Tuning a minibinder against an Ascomycota protein

The target is a eukaryotic protein from Ascomycota, possibly a single domain of it: MFLSMLRGRLGFCWKSSVQRLRYYSTKGEQSIAEKLKNAFQPTQLQVEDISGGCGSMYQINITSEAFRGKPLVKQHRMVNEVLQEDIKNMHGLQLVTKSR

The starting binder has 80 residues: MSERLEELMDRMRALGYPVPPPEEEPDEPVMQLFSSGKEASEEVKRLAREIAEELLKNGFKEAEAFEFKGMLFIAYLRNQ

Modelled complex:
Amino acid sequence: MFLSMLRGRLGFCWKSSVQRLRYYSTKGEQSIAEKLKNAFQPTQLQVEDISGGCGSMYQINITSEAFRGKPLVKQHRMVNEVLQEDIKNMHGLQLVTKSR
Amino acid sequence: MSERLEELMDRMRALGYPVPPPEEEPDEPVMQLFSSGKEASEEVKRLAREIAEELLKNGFKEAEAFEFKGMLFIAYLRNQ
Repeated sequence: MFLSMLRGRLGFCWKSSVQRLRYYSTKGEQSIAEKLKNAFQPTQLQVEDISGGCGSMYQINITSEAFRGKPLVKQHRMVNEVLQEDIKNMHGLQLVTKSR
Repeated sequence: MSERLEELMDRMRALGYPVPPPEEEPDEPVMQLFSSGKEASEEVKRLAREIAEELLKNGFKEAEAFEFKGMLFIAYLRNQ
């Protein structure tokens, strides 16, 4: 039960030029991942659309030094600020933040 | 999990908010969003605060309901 975290997934809505070596496969997943990479320079990042490609439910795992020393709500608020426009179109988000 | 916590979660679900069961990962912060794209009513905000309080009583190290841009979140951490 320890690792209920998002793992790499192969649920494609599209065949794209991206190989199975990448962990994200939809435009929504790629857009969110890019924003998080730019904002937090994470050492680990997974973004998965868990709504079957509809973009309404996401599971995000992010590890970044930017979260070190910050309270839980602050870590999550930092992510929500970056994704504030994307979250408006979501019905749900499961977010795990780690500092290391 | 207490009967009170399950009751609160069921009431939240009846108001149209998906509430998954709390994660049991003890060493990592977890946020579970069950906000819709709509502004949460005062009743829903009150329920979220009660859920956070009940999580603390049930052995969660941290639990807090908070708002961001009209959306409602519950953040929690189970340490142990």

Every structure here is predicted, and every verdict on binding is computed from those models rather than measured.

Does Met31Tyr weaken binding? No, predicted binding looks unaffected. The mutation swaps a flexible side chain in the binder's first strand for an aromatic one. Neither version can be placed reliably on the target, so there are no contacts to compare, and the starting design remains the incumbent, the best so far.

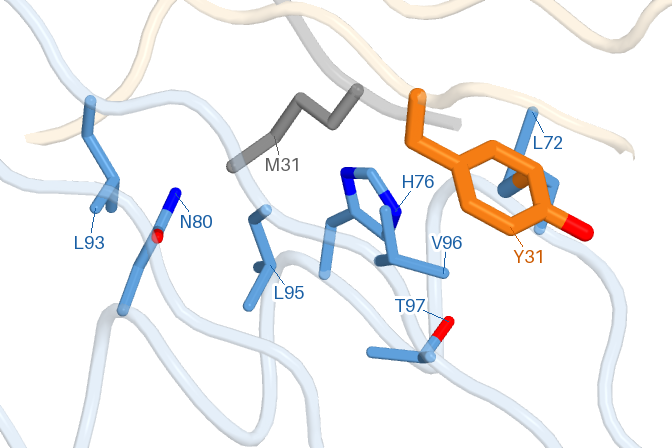
Met31Tyr, with the old side chain in gray, the new one in orange and target residues, including His76, Asn80 and Leu95, in blue. The close-ups each come from a single predicted structure, whose polar contacts are dashed; the description keeps to bonds found in a majority of the models.

Does Leu33Glu leave the target bound more firmly than the incumbent does? No, less firmly, according to the prediction. A negative charge replaces a hydrophobic side chain in the first strand. With both binding positions uncertain, contacts cannot explain the decline, and Leu33 stays.

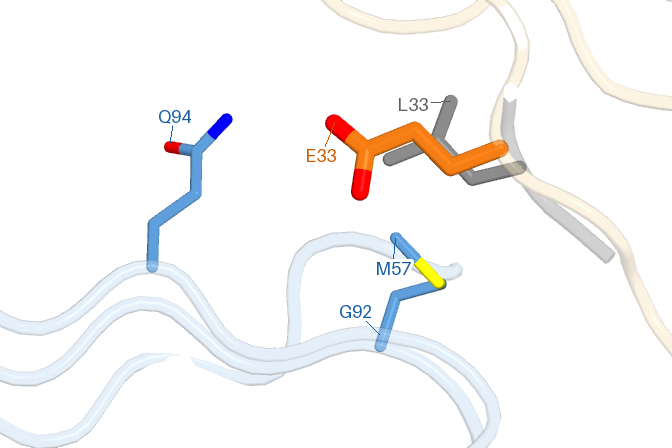
Leu33Glu near target Met57, Gly92 and Gln94, with the old binder laid onto the new pose.

Would Glu23Leu + Ser35Asn strengthen the binder's grip? Yes, it strengthens predicted binding, and the pair is carried forward. The binder now takes up a credible position on the target, although neither new loop residue makes a consistent contact. The reason for the gain is unclear, and neither mutation can claim it alone.

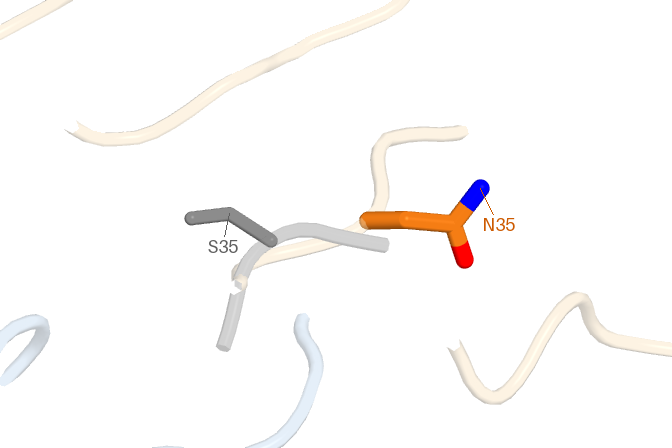
Ser35Asn, with no target residue close enough to be drawn.

Should we expect Phe34Lys + Phe66Ile to boost binding? No, expect a steep decline. In the incumbent, Phe66 on the second strand rests against target Val73, while Phe34 on the first has no regular partner on the target. The variant loses its well-defined placement. One or both rings may support the binder's sheet or its fit to the target, and both are retained.

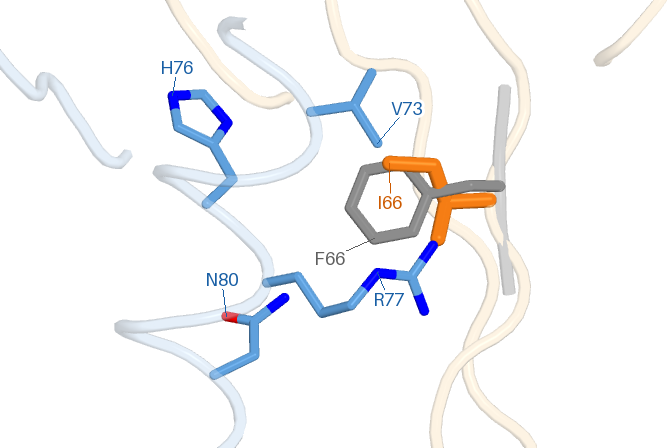
Phe66Ile beside target Val73, His76, Arg77 and Asn80.

Would Glu62Asp + Glu64Leu help or hurt the interaction? Hurt, and badly, in the model. On the binder's second strand, Glu62 grazes target Leu72 and Glu64 lies against target Val73. Once the first is shortened and the second loses its charge, no dependable binding arrangement remains. Leucine might seem a natural neighbor for valine, but this round cannot separate its effect from the aspartate's. Both glutamates stay.

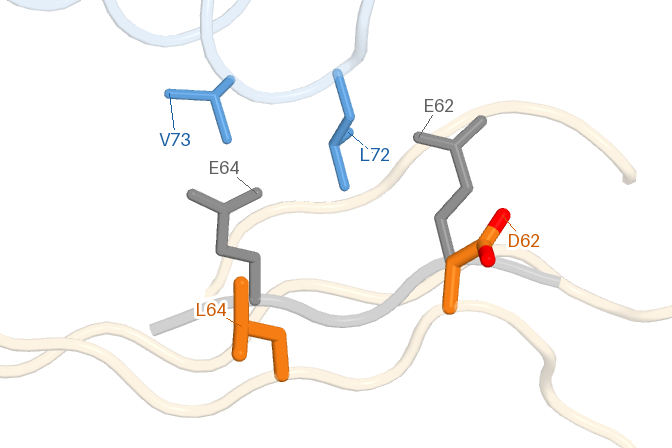
Glu62Asp + Glu64Leu with target Leu72 and Val73.

Which better describes Pro29Asn + Phe68Glu: a stronger binder than the incumbent, or a weaker one? Neither; it is predicted to bind equivalently and is not kept. Loop residue Pro29 has no stable contact here, whereas asparagine sits against target Leu72 and hydrogen-bonds to Gln75 and Thr97, pairing backbones with the latter. On the second strand, Phe68 covers target Arg77, Asn80, Glu81 and Gln84, but glutamate only brushes Arg77 and Asn80. A gain may be cancelling a loss.

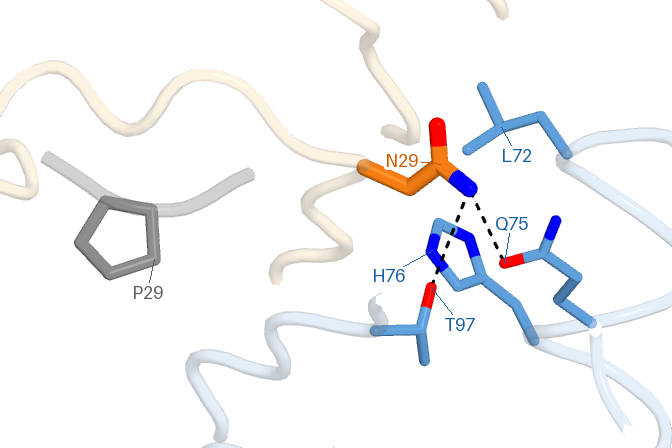
Pro29Asn near target Leu72, Gln75 and Thr97, with the old binder laid onto the new pose.

Does Pro20Met weaken binding? No, it strengthens it in the prediction, and Met20 joins the incumbent. Proline in this binder loop contacts only target Gln94, while methionine also reaches Met57, Gly92 and Leu93. Elsewhere, binder Asn35 gains a hydrogen bond to the backbone of target Lys88. The benefit could come from broader packing on the target's strands, or from freeing the loop of proline's rigid ring.

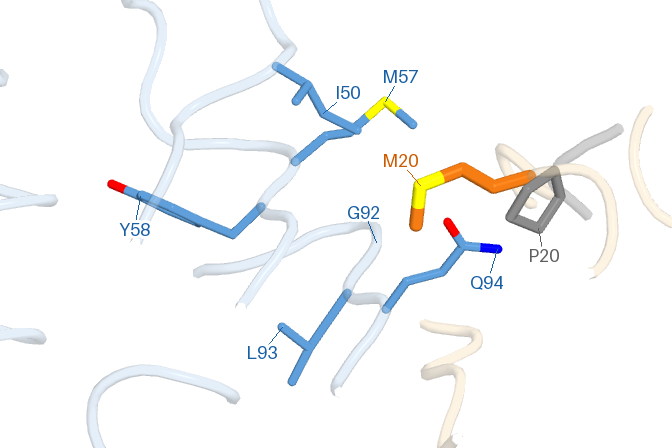
Pro20Met among target Met57, Gly92, Leu93 and Gln94.

Is the target held more firmly with Glu28Gly + Val44Ala? Yes, more firmly in the model, and both mutations are kept. Loop residue Glu28 leans on target Val96 and Lys98, whereas glycine only skims that stretch. Its neighbor, binder Asp27, now settles against Lys98 and forms a salt bridge, perhaps because glycine lets the loop bend differently. Position 44, in the second helix, has no lasting target contact before or after, but a contribution from it cannot be excluded.

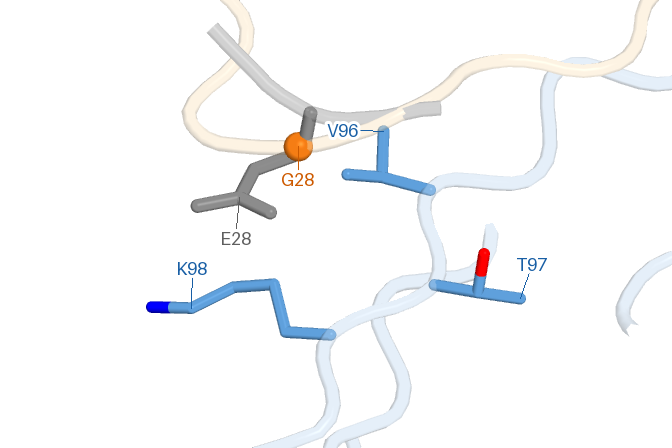
Glu28Gly alongside target Val96, Thr97 and Lys98.

Would Ala75Ser tighten the binder's hold? Yes, computed binding improves, making this the incumbent. Alanine on the third strand scarcely reaches target Val73 and His76. Serine adds a hydroxyl that hydrogen-bonds to His76, and giving that histidine a polar partner with little extra bulk probably explains the gain.

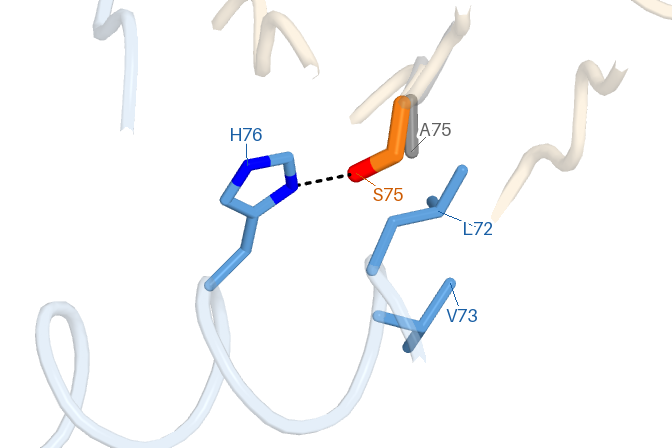
Ala75Ser facing target Leu72, Val73 and His76.

Should we expect a boost from Lys69Arg? No, expect essentially no change. Lysine in this binder loop makes only glancing contact with target Gln84, while arginine lies against it and forms a hydrogen bond. That bond may barely repay the cost of displacing water and ordering a long side chain. Lys69 stays.

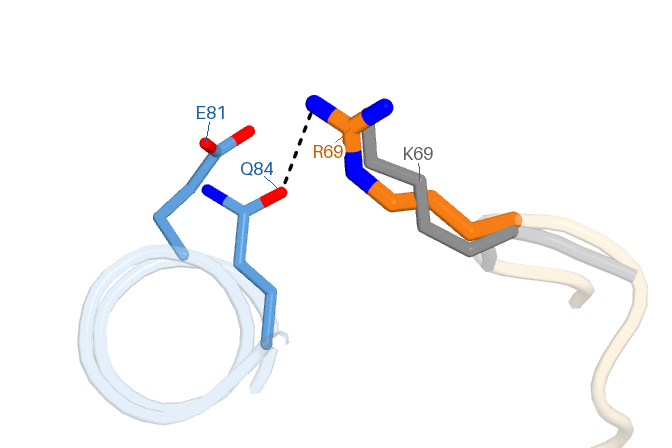
Lys69Arg near target Glu81 and Gln84.

Would Pro18Tyr + Phe73His help or hurt? Neither, really, by the prediction, so the incumbent stands. Loop residue Pro18 contacts target Met57 and His91, and tyrosine keeps only Met57. On the third strand, histidine hardly reaches target Asn80, against which Phe73 rests. Binder Phe68 also loses target Gln84. These contacts seem to allow some give, although opposing effects could be hidden in the pair.

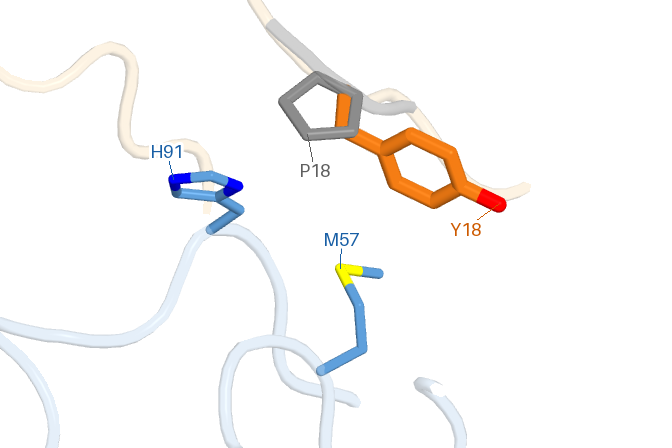
Pro18Tyr with target Met57 and His91.

Is Asn35Lys + Glu67Gln a stronger binder than the incumbent, or a weaker one? A weaker one, as modelled, and it is dropped. By now, loop residue Asn35 hydrogen-bonds to the backbone of target Lys88 and Met90, and both packs and pairs backbones with His91. Lysine keeps none of this. New contacts from binder Ser36 to target Lys88 and Met90 appear not to compensate, and Lys69 replaces Phe68 against target Gln84. Second-strand position 67 grazes target Arg77 either way, so losing asparagine's compact amide is the likelier cause.

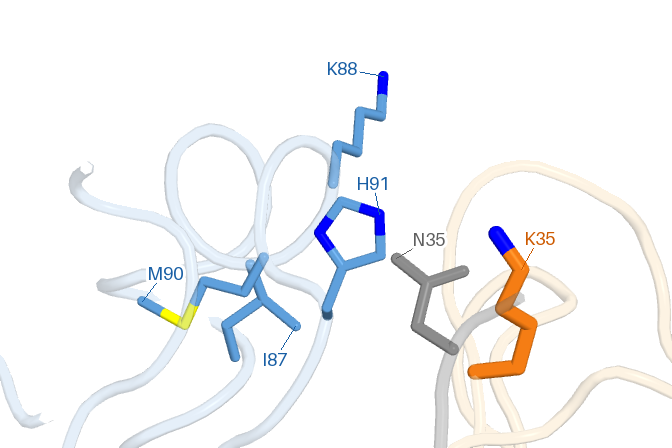
Asn35Lys beside target Ile87, Lys88, Met90 and His91.

Does Gly28Glu + Pro29Ser weaken binding? Yes, it is predicted to, so the loop stays as it is. The restored glutamate contacts target Val96 and forms a salt bridge with Lys98, but binder Asp27 loses its own packing and bridge there. Serine preserves proline's backbone bond to target Thr97, yet target Leu72 loses contact with binder positions 29 and 62. The salt bridge seems merely to change hands while packing is lost, and either mutation could be responsible.

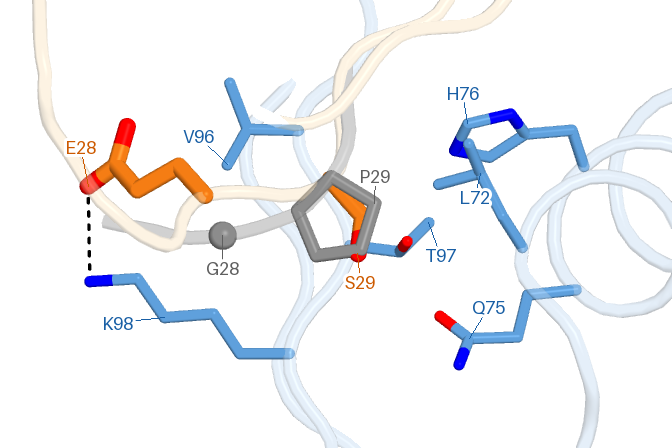
Gly28Glu + Pro29Ser near target Leu72, Val96, Thr97 and Lys98.

Does Val30Leu + Phe34Thr leave the target more firmly bound? No, far less firmly in the prediction, and it is discarded. Locally, these first-strand mutations look mild: leucine turns a light touch on target Val96 into packing, and position 34 still brushes target His91. Farther away, binder Pro21 loses its backbone hydrogen bond to target Gln94, Leu33 its packing against Met90, and Asn35 its bond to Lys88. Such scattered losses suggest that the strand and its flanking loops have shifted.

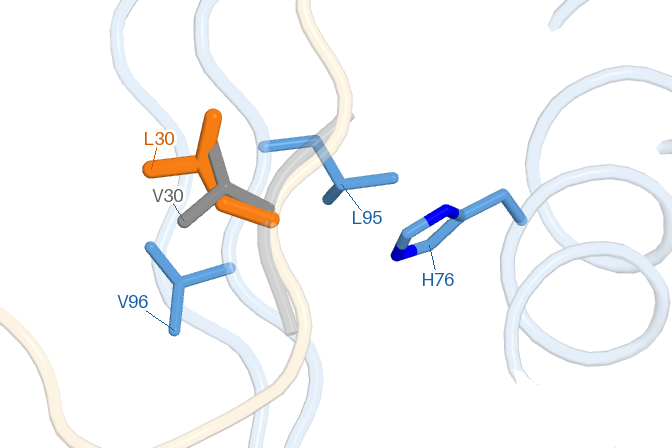
Val30Leu with target His76, Leu95 and Val96.

Would Met20Asn strengthen the grip? No, predicted binding stays roughly where it is, and Met20 remains. Methionine's packing across target Met57, Gly92, Leu93 and Gln94 shrinks to faint contact with Met57 and Gln94, and binder Pro21 loses its bond to Gln94. Since this costs so little, the earlier gain in this loop may owe more to removing proline than to methionine's packing.

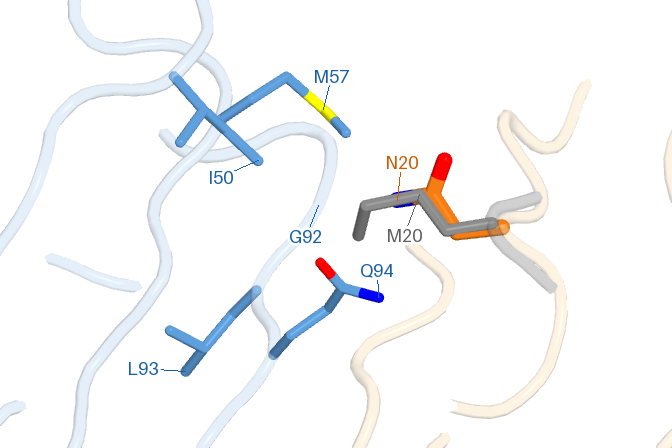
Met20Asn among target Met57, Gly92, Leu93 and Gln94.

Should we expect Leu23Ala + Met31Lys to boost binding? No, expect a large decline. Loop residue Leu23 now rests on target Gln94, which alanine fails to reach. First-strand Met31 nestles against target His76, Asn80 and Leu95 and pairs backbones with Leu95, whereas lysine merely grazes Gln94. Binder Asp27 loses its salt bridge, and Gln32 and Leu33 lose packing, though Lys69 gains some on target Gln84. A charge probably fits poorly between the target's helix and strand, but the alanine may also matter. Neither mutation is kept.

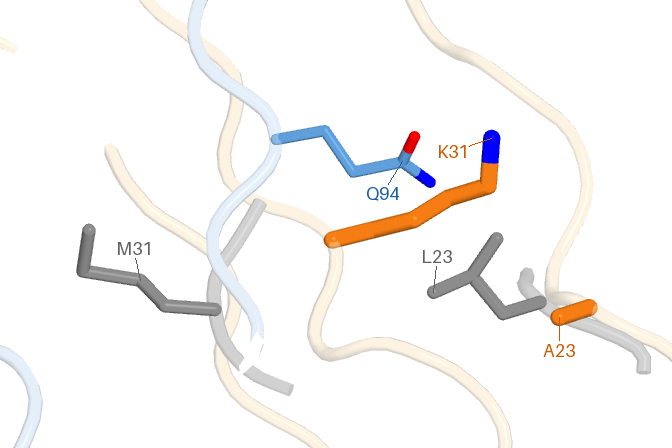
Leu23Ala + Met31Lys near target Gln94, with the old binder laid onto the new pose.

Would Met31Arg + Glu62Val help or hurt? Hurt, severely, in the model, so the incumbent holds. Arginine trades methionine's packing and backbone bond for a slight touch on target Leu95, and valine gives up Glu62's contact with target Leu72. Binder Pro29 also loses its backbone bond to target Thr97, and Leu33 pulls away from target Met90 and Gly92. This fits the idea that a positive charge at position 31 disrupts strand pairing, although again a second mutation clouds the blame.

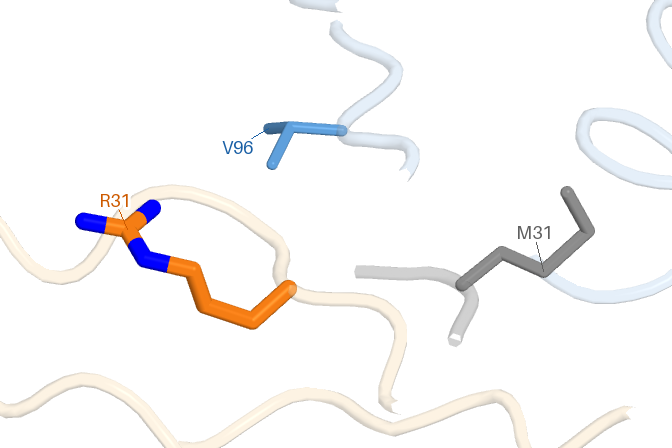
Met31Arg near target Val96, with the old binder laid onto the new pose.

Which better describes Met20Leu: stronger than the incumbent, or weaker? Neither; computed binding is equivalent, and Met20 is retained. Leucine still sits against target Met57 and Gln94 but gives up Gly92 and Leu93, while binder Lys69 picks up target Gln84. With methionine, asparagine and leucine faring alike, this loop position appears tolerant once proline is gone.

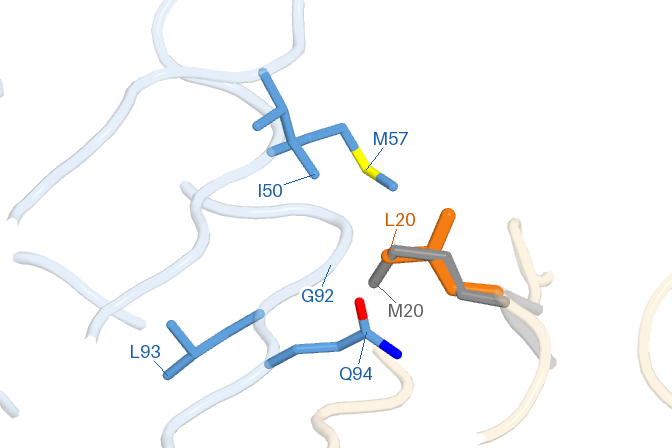
Met20Leu among target Met57, Gly92, Leu93 and Gln94.

The best design overall carries Pro20Met + Glu23Leu + Glu28Gly + Ser35Asn + Val44Ala + Ala75Ser. Its interface is modelled with confidence, and it is predicted to bind far better than the start.

Its sequence is: MSERLEELMDRMRALGYPVMPPLEEPDGPVMQLFNSGKEASEEAKRLAREIAEELLKNGFKEAEAFEFKGMLFISYLRNQ

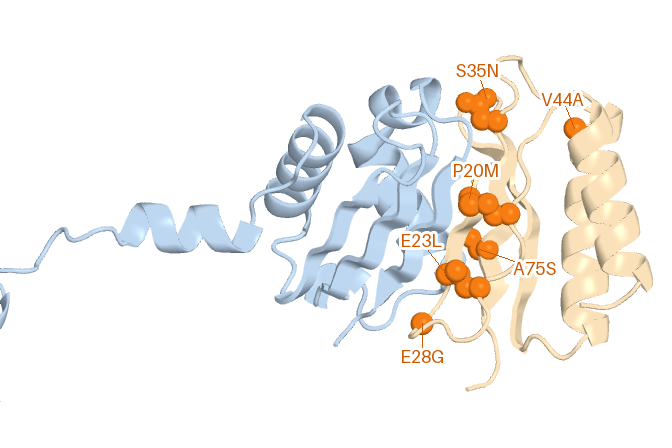
The final complex, with the target in pale blue, the binder in pale orange and side chains that differ from the start as orange spheres.

The predictions favor a binder that extends the target's sheet, with binder Pro29, Met31, Leu33 and Asn35 pairing backbones with target Thr97, Leu95, Leu93 and His91, respectively. Positions 31 and 33 appear to want hydrophobic side chains, with Met31 against target His76, Asn80 and Leu95, and Leu33 against Ile87, Met90, Gly92 and Leu93. At one end of this stretch, Asn35 offers an amide to the target's backbone. At the other, a flexible Gly28 accompanies the salt bridge from Asp27 to target Lys98.

Along the target's helical face, the models favor a small hydroxyl at binder position 75 for target His76. Binder Glu62, Glu64 and Phe66 cover target Leu72, Val73 and Arg77, and Met71 meets target Ile87 and Lys88. Binder positions 18, 68, 69 and 73 look more forgiving, as does 20, where every replacement tried beats proline.

The predictions argue against a charge at binder position 31 or 33, lysine at 35, and disturbing Phe34 or the second-strand trio of Glu62, Glu64 and Phe66, though most of that evidence comes from paired mutations. Above all, they favor keeping the paired strand seated over adding contacts at its margins.